# Editing a minibinder against an HxlR family regulator

The target is an HxlR family transcriptional regulator from Bacteroidota.

Target sequence: MGYKNSSYKYGITIHIGINYSPIAQIGTYAYFYIMYERKIIPNLNCGLDLIGEVLYGKWKIRLLWFINQGHKRPSELQRKIPDASRRVLNIQLKELEDHELVTKKIYPVVPPKVEYSLTEFGESLIPVVGALGQWGDQHEERLRTLILKRIQGSVDPEED

Starting binder: EEEFDFSFDELEKMFSGNPILMQLFKFLDELGDEDGAEFLYKKYKSGKSGDLKQLLKEIFEMLKKENPDDAEVLDQTMQLMFKQLDNQ

Folding the sequences together gives this model.
Amino acid sequence: MGYKNSSYKYGITIHIGINYSPIAQIGTYAYFYIMYERKIIPNLNCGLDLIGEVLYGKWKIRLLWFINQGHKRPSELQRKIPDASRRVLNIQLKELEDHELVTKKIYPVVPPKVEYSLTEFGESLIPVVGALGQWGDQHEERLRTLILKRIQGSVDPEED
Amino acid sequence: EEEFDFSFDELEKMFSGNPILMQLFKFLDELGDEDGAEFLYKKYKSGKSGDLKQLLKEIFEMLKKENPDDAEVLDQTMQLMFKQLDNQ
């Protein structure tokens, strides 16, 4: 792991607020979770722990899915996930590559071209990603409500 | 979240007089090499971009350090860009 950036240059910034209210406790947990997940050695005891580590990252499931559908260029992937910053997508693409789920191909042409594709290992994960998507679709309204409730609780500890 | 301060349209206008620099910037952006893109931007903005071949060599050396498994294809790509410069 000899990356020039030993930490994020433009890191993920979360609200740093600690107080004793239930909302502040939720905000502290989200901050603590993000900090600890970056610093904590992962638990590797079972397949759920392993896949949790592999798919850790807000956009990795979508990246795998869109690459499977033929969207190979980072610029095209960005258009499919406009809410993600290019930097975050590139970090998560690199993590997928490090886990051998995708491979990057640089074409020796002018203009230079970069494409991502699934490895055989990455292809084997696609049915699982699809099943997760189907489960999410089946529970869409319930999940949307629950996710929005959690986001409100973690963003502003003074809002109840 | 933090992101690059410049829009793609602004950078395209900045490099519009030099297709090689625009291609290089787009390449760095697609690779996610923020340090290389910042280096290119600062070199151009300062007016010290200098010899384009030397600038390409510096950038591709940075790319090879960040992508050691791609060193051969990066060298091939650099040589193709040199050839494009020689044909201009």

All structures and binding outcomes here are computed, not measured.

## Gly32Trp + Gln76Ile

Problem: Would the binder edits Gly32Trp + Gln76Ile tighten or loosen the starting design's predicted grip?

Solution: Loosen it greatly. Loop residue Gly32 only grazes target Asn90, and helix 5's Gln76 grazes target Pro108. The edited binder has no reliable pose. Tryptophan may crowd the loop, but neither edit is tested alone.

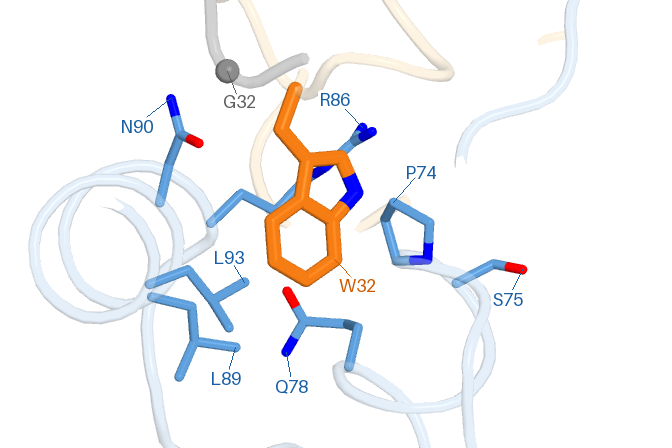
Gly32Trp near target Arg86 and Asn90, with the old side chain gray, the new one orange and target residues blue. Dashes in these pictures mark polar contacts in a single prediction; some don't hold up in repeat predictions, and the text doesn't count them.

## Phe27Trp + Met81Phe

Problem: How do Phe27Trp + Met81Phe affect predicted recognition of the target?

Solution: Recognition suffers badly. Helix 2's Phe27 rests against target Ile106, Pro112 and Val114, and helix 5's Met81 also meets Pro112. With both enlarged, no convincing pose emerges, perhaps for lack of room. The starting design remains the running best.

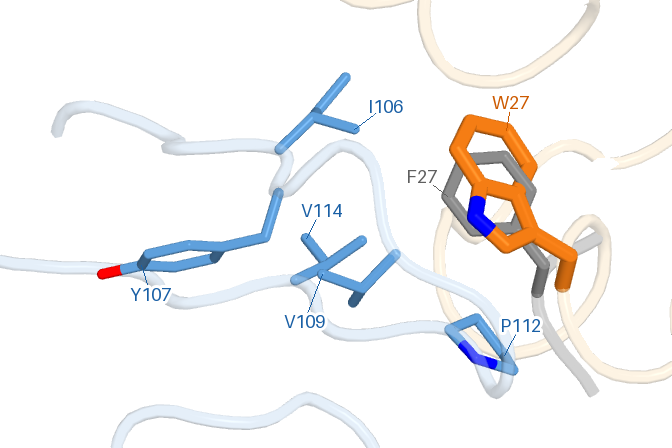
Phe27Trp with target Ile106, Pro112 and Val114.

## Phe8Tyr

Problem: Is predicted binding lost with Phe8Tyr?

Solution: No, it's preserved. In helix 1, Phe8 has no lasting target contact, whereas tyrosine leans on target Arg86. That brings no clear benefit, and the edit is not kept.

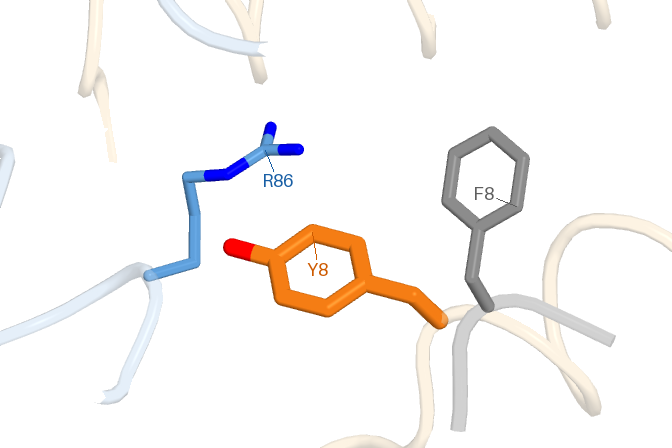
Phe8Tyr beside target Arg86, with the old binder overlaid on the new pose.

## Met81Leu

Problem: Would Met81Leu tighten or loosen the modelled grip?

Solution: Neither, likely. Leucine touches target Pro112 as methionine does, and binder Leu80 picks up target Val110. These similarly sized nonpolar side chains seem interchangeable here, and Met81 stays.

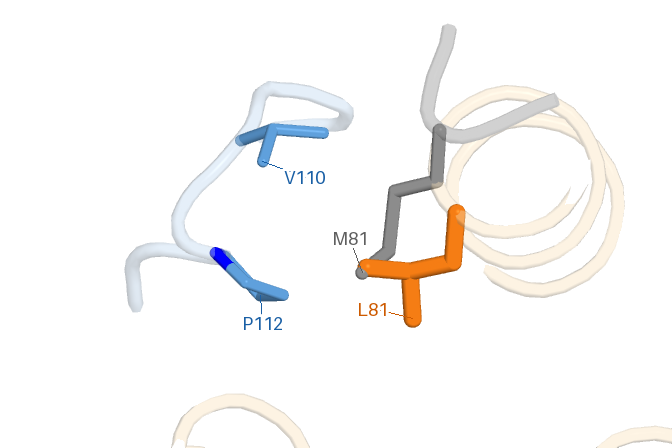
Met81Leu with target Val110 and Pro112.

## Glu30Met + Asn67Asp + Leu80Phe

Problem: What do Glu30Met + Asn67Asp + Leu80Phe do to predicted recognition?

Solution: Recognition suffers severely. Helix 2's Glu30 forms a salt bridge with target Arg73, hydrogen-bonds to Ser75 and touches Pro74 and Val114. Binder loop residue Asn67 hydrogen-bonds to target Lys104, while helix 5's Leu80 covers target Pro108 and Val109. The variant finds no dependable pose, and the blame cannot be apportioned.

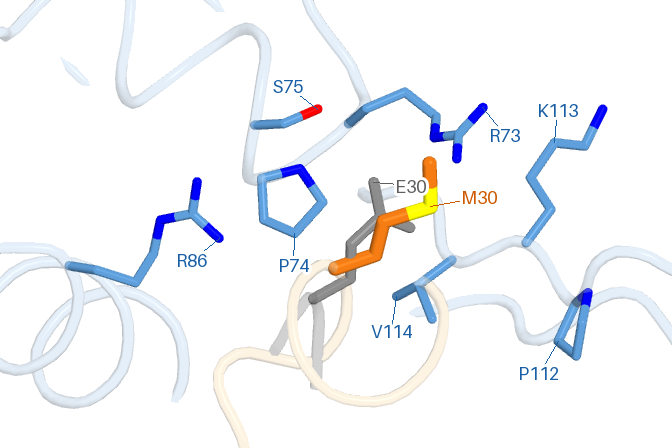
Glu30Met overlaid on the earlier pose, near target Arg73, Pro74 and Ser75.

## Glu30Asp

Problem: Does Glu30Asp cost any predicted binding?

Solution: No, binding is gained. Aspartate keeps target Pro74 and Val114, but trades the Arg73 and Ser75 bonds for a salt bridge with Arg86. Binder Asp70 loses its salt bridge to target Lys104. The shorter acid may fit better while still suiting the nearby arginines. This becomes the running best.

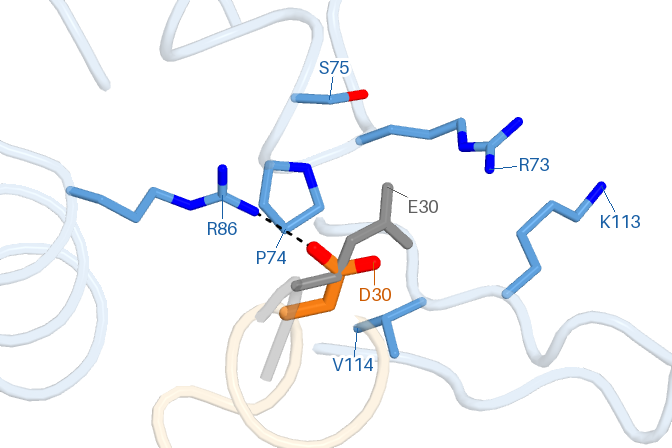
Glu30Asp among target Arg73, Pro74, Arg86 and Val114.

## Leu80Tyr

Problem: Would Leu80Tyr tighten or loosen the computed grip?

Solution: Loosen it. In the running best, Leu80 spans target Pro108, Val109 and Val110. Tyrosine reaches only Pro108, which binder Thr77 now also touches. A flat ring with a polar tip probably matches this nonpolar loop less well.

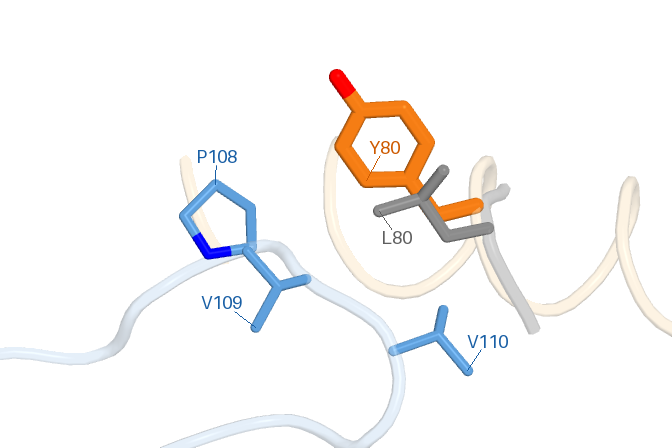
Leu80Tyr against target Pro108, Val109 and Val110.

## Phe8Tyr + Gln23Met + Asp29Ser

Problem: How does predicted recognition respond to Phe8Tyr + Gln23Met + Asp29Ser?

Solution: Recognition improves. In helix 2, Met23 keeps glutamine's contact with target Pro111 and adds Val110, a plausible nonpolar match. Ser29 replaces aspartate's packing and salt bridge at target Arg86 with a hydrogen bond, retaining its backbone bond to target Asn90. Position 8 has no persistent contact before or after. No single edit can be credited, and all three enter the running best.

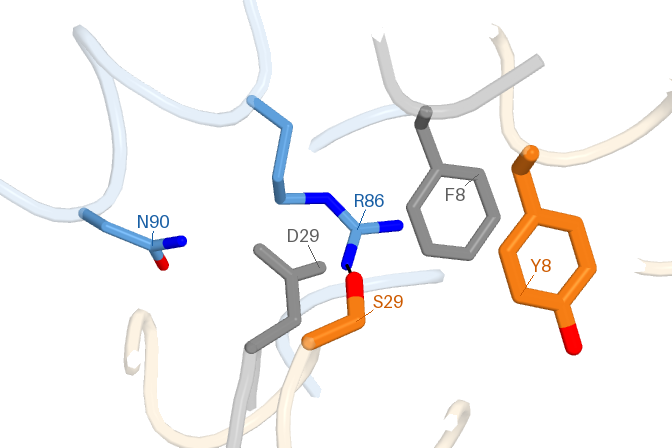
Asp29Ser and Phe8Tyr with target Arg86 and Asn90.

## Leu31Tyr + Glu34Asp

Problem: Is predicted binding lost with Leu31Tyr + Glu34Asp?

Solution: Yes, binding declines, and the pose shifts. Helix 2's Leu31 lies against target Lys104, Ile106 and Val114. Tyrosine loses Val114, though it adds a backbone hydrogen bond to Lys104. In helix 3, Asp34 still touches target Arg87 but swaps glutamate's salt bridge there for a hydrogen bond to Asn90. Either loss could matter.

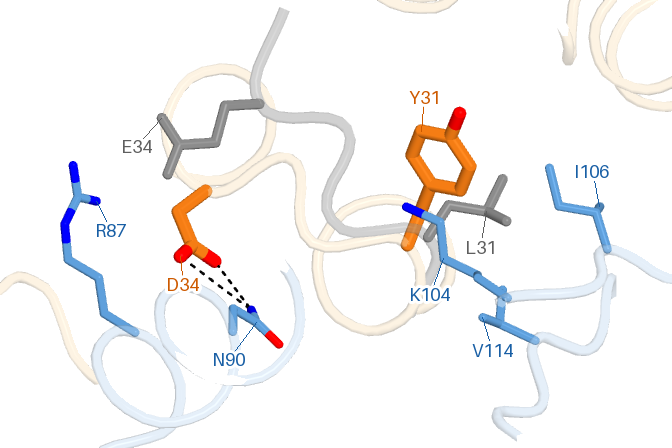
Leu31Tyr and Glu34Asp with target Arg87, Asn90, Lys104, Ile106 and Val114.

## Asp30Ile + Gln76Glu + Leu80Val

Problem: Would Asp30Ile + Gln76Glu + Leu80Val tighten or loosen the predicted grip?

Solution: Loosen it drastically. In the running best, Asp30 meets target Pro74 and Val114, Gln76 brushes target Pro108, and Leu80 covers target Pro108 and Val109. No trustworthy pose survives the edits. Removing the acid at position 30 is one suspect among three.

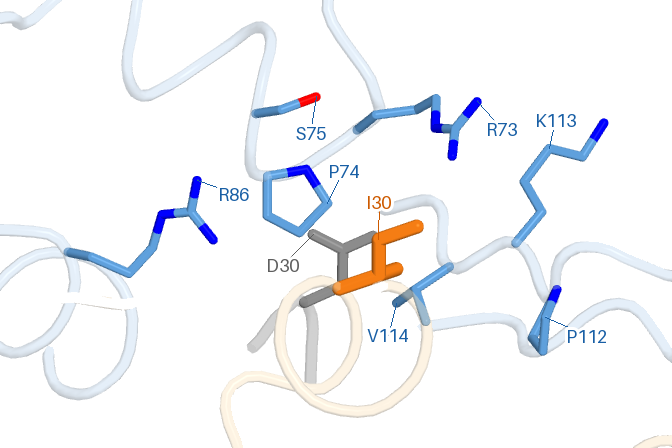
Asp30Ile overlaid on the earlier pose, near target Pro74, Arg86 and Val114.

## Phe6Pro + Leu85Val

Problem: What effect do Phe6Pro + Leu85Val have on modelled recognition?

Solution: Recognition improves. Neither original residue holds the target steadily, nor does Val85 in helix 5. In the binder's N-terminal loop, Pro6 makes a backbone hydrogen bond to target Arg86, and Asp5 gains a salt bridge to that arginine. Binder Ser29 gains a hydrogen bond to target Asn90, although binder Lys26 nears the like-charged target Arg73. Proline may steady the loop, but the edits are not separated. Both join the running best.

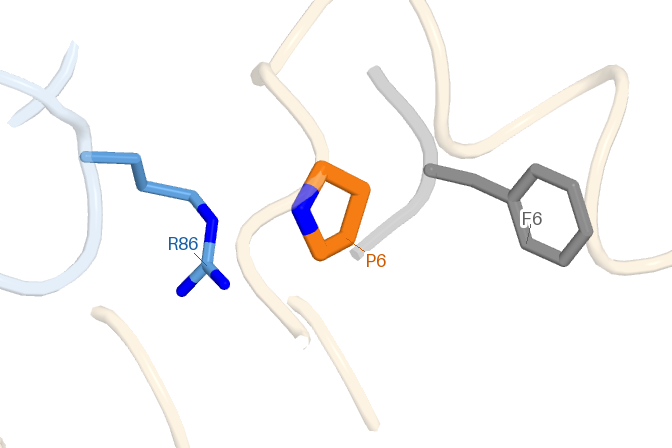
Phe6Pro beside target Arg86.

## Leu80Val

Problem: Does predicted binding fall with Leu80Val?

Solution: Yes, it declines. The contact moves from target Pro108 and Val109 to Val109 and Val110. Elsewhere, binder Phe25 leaves target Arg86, and binder Ser29 loses a hydrogen bond to target Asn90. Since tyrosine also fares worse, leucine's size and shape seem to matter.

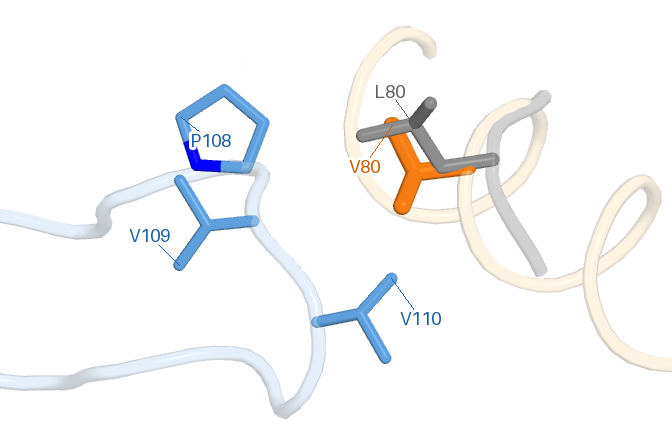
Leu80Val against target Pro108, Val109 and Val110.

## Met23Ile + Phe27Ile + Leu31Tyr

Problem: Would Met23Ile + Phe27Ile + Leu31Tyr tighten or loosen the expected grip?

Solution: Loosen it sharply. The original residues line one face of helix 2, together covering target Lys104, Ile106, Val110, Pro111, Pro112 and Val114. The variant has no credible pose. Staying largely hydrophobic is apparently not enough, though the individual effects are unknown.

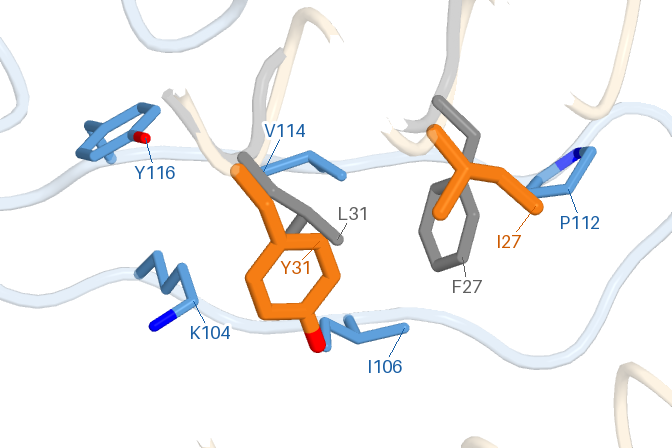
Leu31Tyr and Phe27Ile overlaid on the earlier pose, near target Lys104, Ile106, Pro112 and Val114.

## Glu34Lys

Problem: How does Glu34Lys change predicted recognition?

Solution: Recognition suffers. Glu34 forms salt bridges with target Arg86 and Arg87, whereas lysine makes no stable contact and is presumably repelled by them. Binder Tyr8 also loses a hydrogen bond to target Asn90.

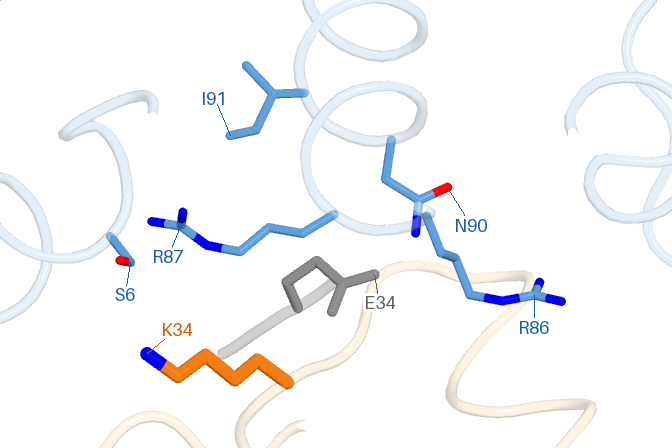
Glu34Lys near target Arg86, Arg87 and Asn90.

## Phe27Trp

Problem: Is computed binding lost with Phe27Trp alone?

Solution: Yes, it declines steeply. Tryptophan keeps target Pro112 and Val114 but gives up phenylalanine's contact with Ile106. Binder Phe25 and Ser29 also lose contacts with target Arg86 and Asn90, respectively. The larger ring probably seats poorly, which could also account for the result with Phe27Trp + Met81Phe.

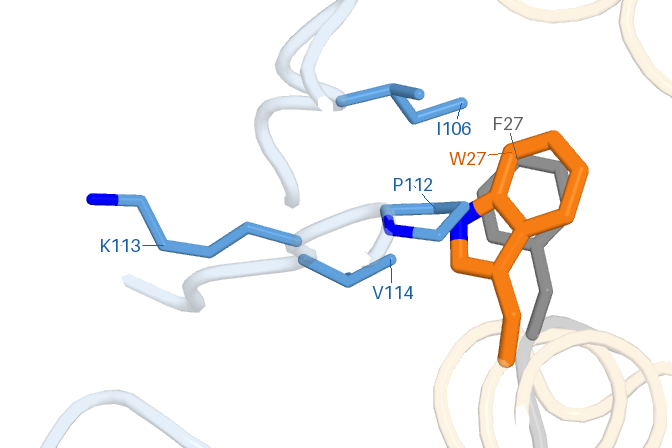
Phe27Trp with target Ile106, Pro112 and Val114.

## Asp30Leu

Problem: Would Asp30Leu tighten or loosen the modelled grip?

Solution: Loosen it greatly. Asp30 touches target Pro74 and Val114 and makes a backbone hydrogen bond to Tyr116. With leucine, no reliable pose appears. The methionine and isoleucine combinations end likewise, suggesting that this site near target arginines needs an acidic or polar group despite its nonpolar contacts.

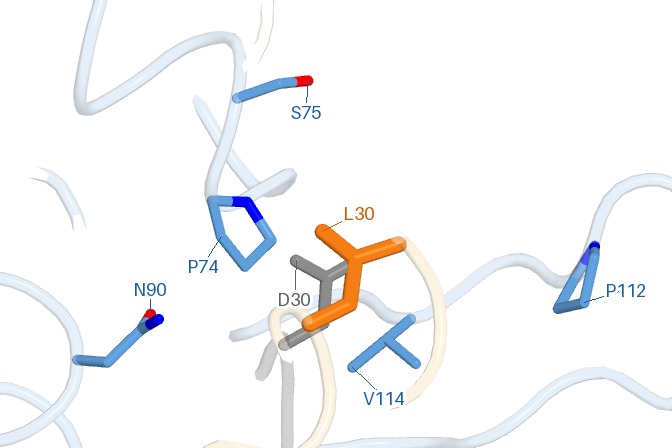
Asp30Leu near target Pro74, Ser75 and Val114.

## Val73Gln

Problem: What does Val73Gln do to expected recognition?

Solution: Recognition suffers. Helix 5's Val73 touches target Ile106 and Pro108. Glutamine keeps only Ile106, although binder Thr77 picks up Pro108. A flexible polar side chain likely suits this hydrophobic patch less well.

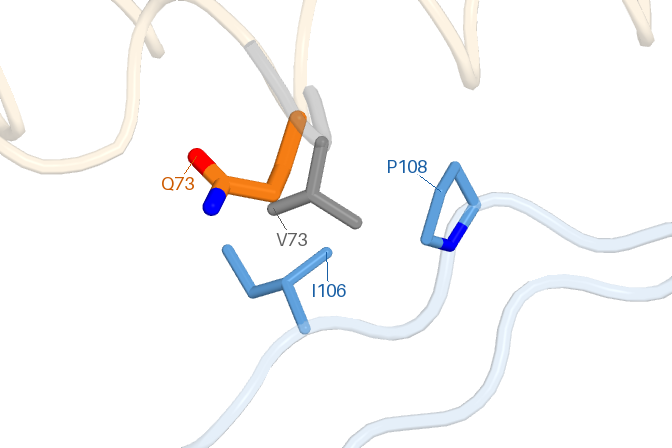
Val73Gln against target Ile106 and Pro108.

## What the target wants

The overall best design carries Phe6Pro + Phe8Tyr + Gln23Met + Asp29Ser + Glu30Asp + Leu85Val. Its predicted binding is far better than the starting design's, with a confidently modelled interface.

Final binder: EEEFDPSYDELEKMFSGNPILMMLFKFLSDLGDEDGAEFLYKKYKSGKSGDLKQLLKEIFEMLKKENPDDAEVLDQTMQLMFKQVDNQ

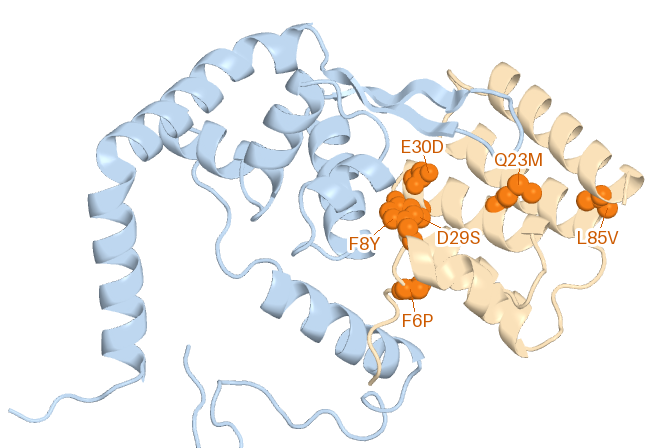
The final complex, with the target pale blue, the binder pale orange and the changed side chains as orange spheres.

The predictions favor closely fitted nonpolar side chains against the target's strands and proline-rich loop, from Ile106 to Val114. Binder Met23, Phe27 and Leu31 supply them from helix 2, and Val73 and Leu80 from helix 5. Position 81 accepts methionine or leucine.

Around target Arg86, Arg87 and Asn90, they favor acids and hydrogen-bonding partners: binder Asp5, Glu34 and Glu38 form salt bridges, while Ser29, Tyr8 and the Pro6 backbone make hydrogen bonds. At binder position 30, aspartate is preferred even to glutamate.

In the binder, they argue against tryptophan at 27, a hydrophobic residue at 30, a positive charge at 34, glutamine at 73, and tyrosine or valine at 80.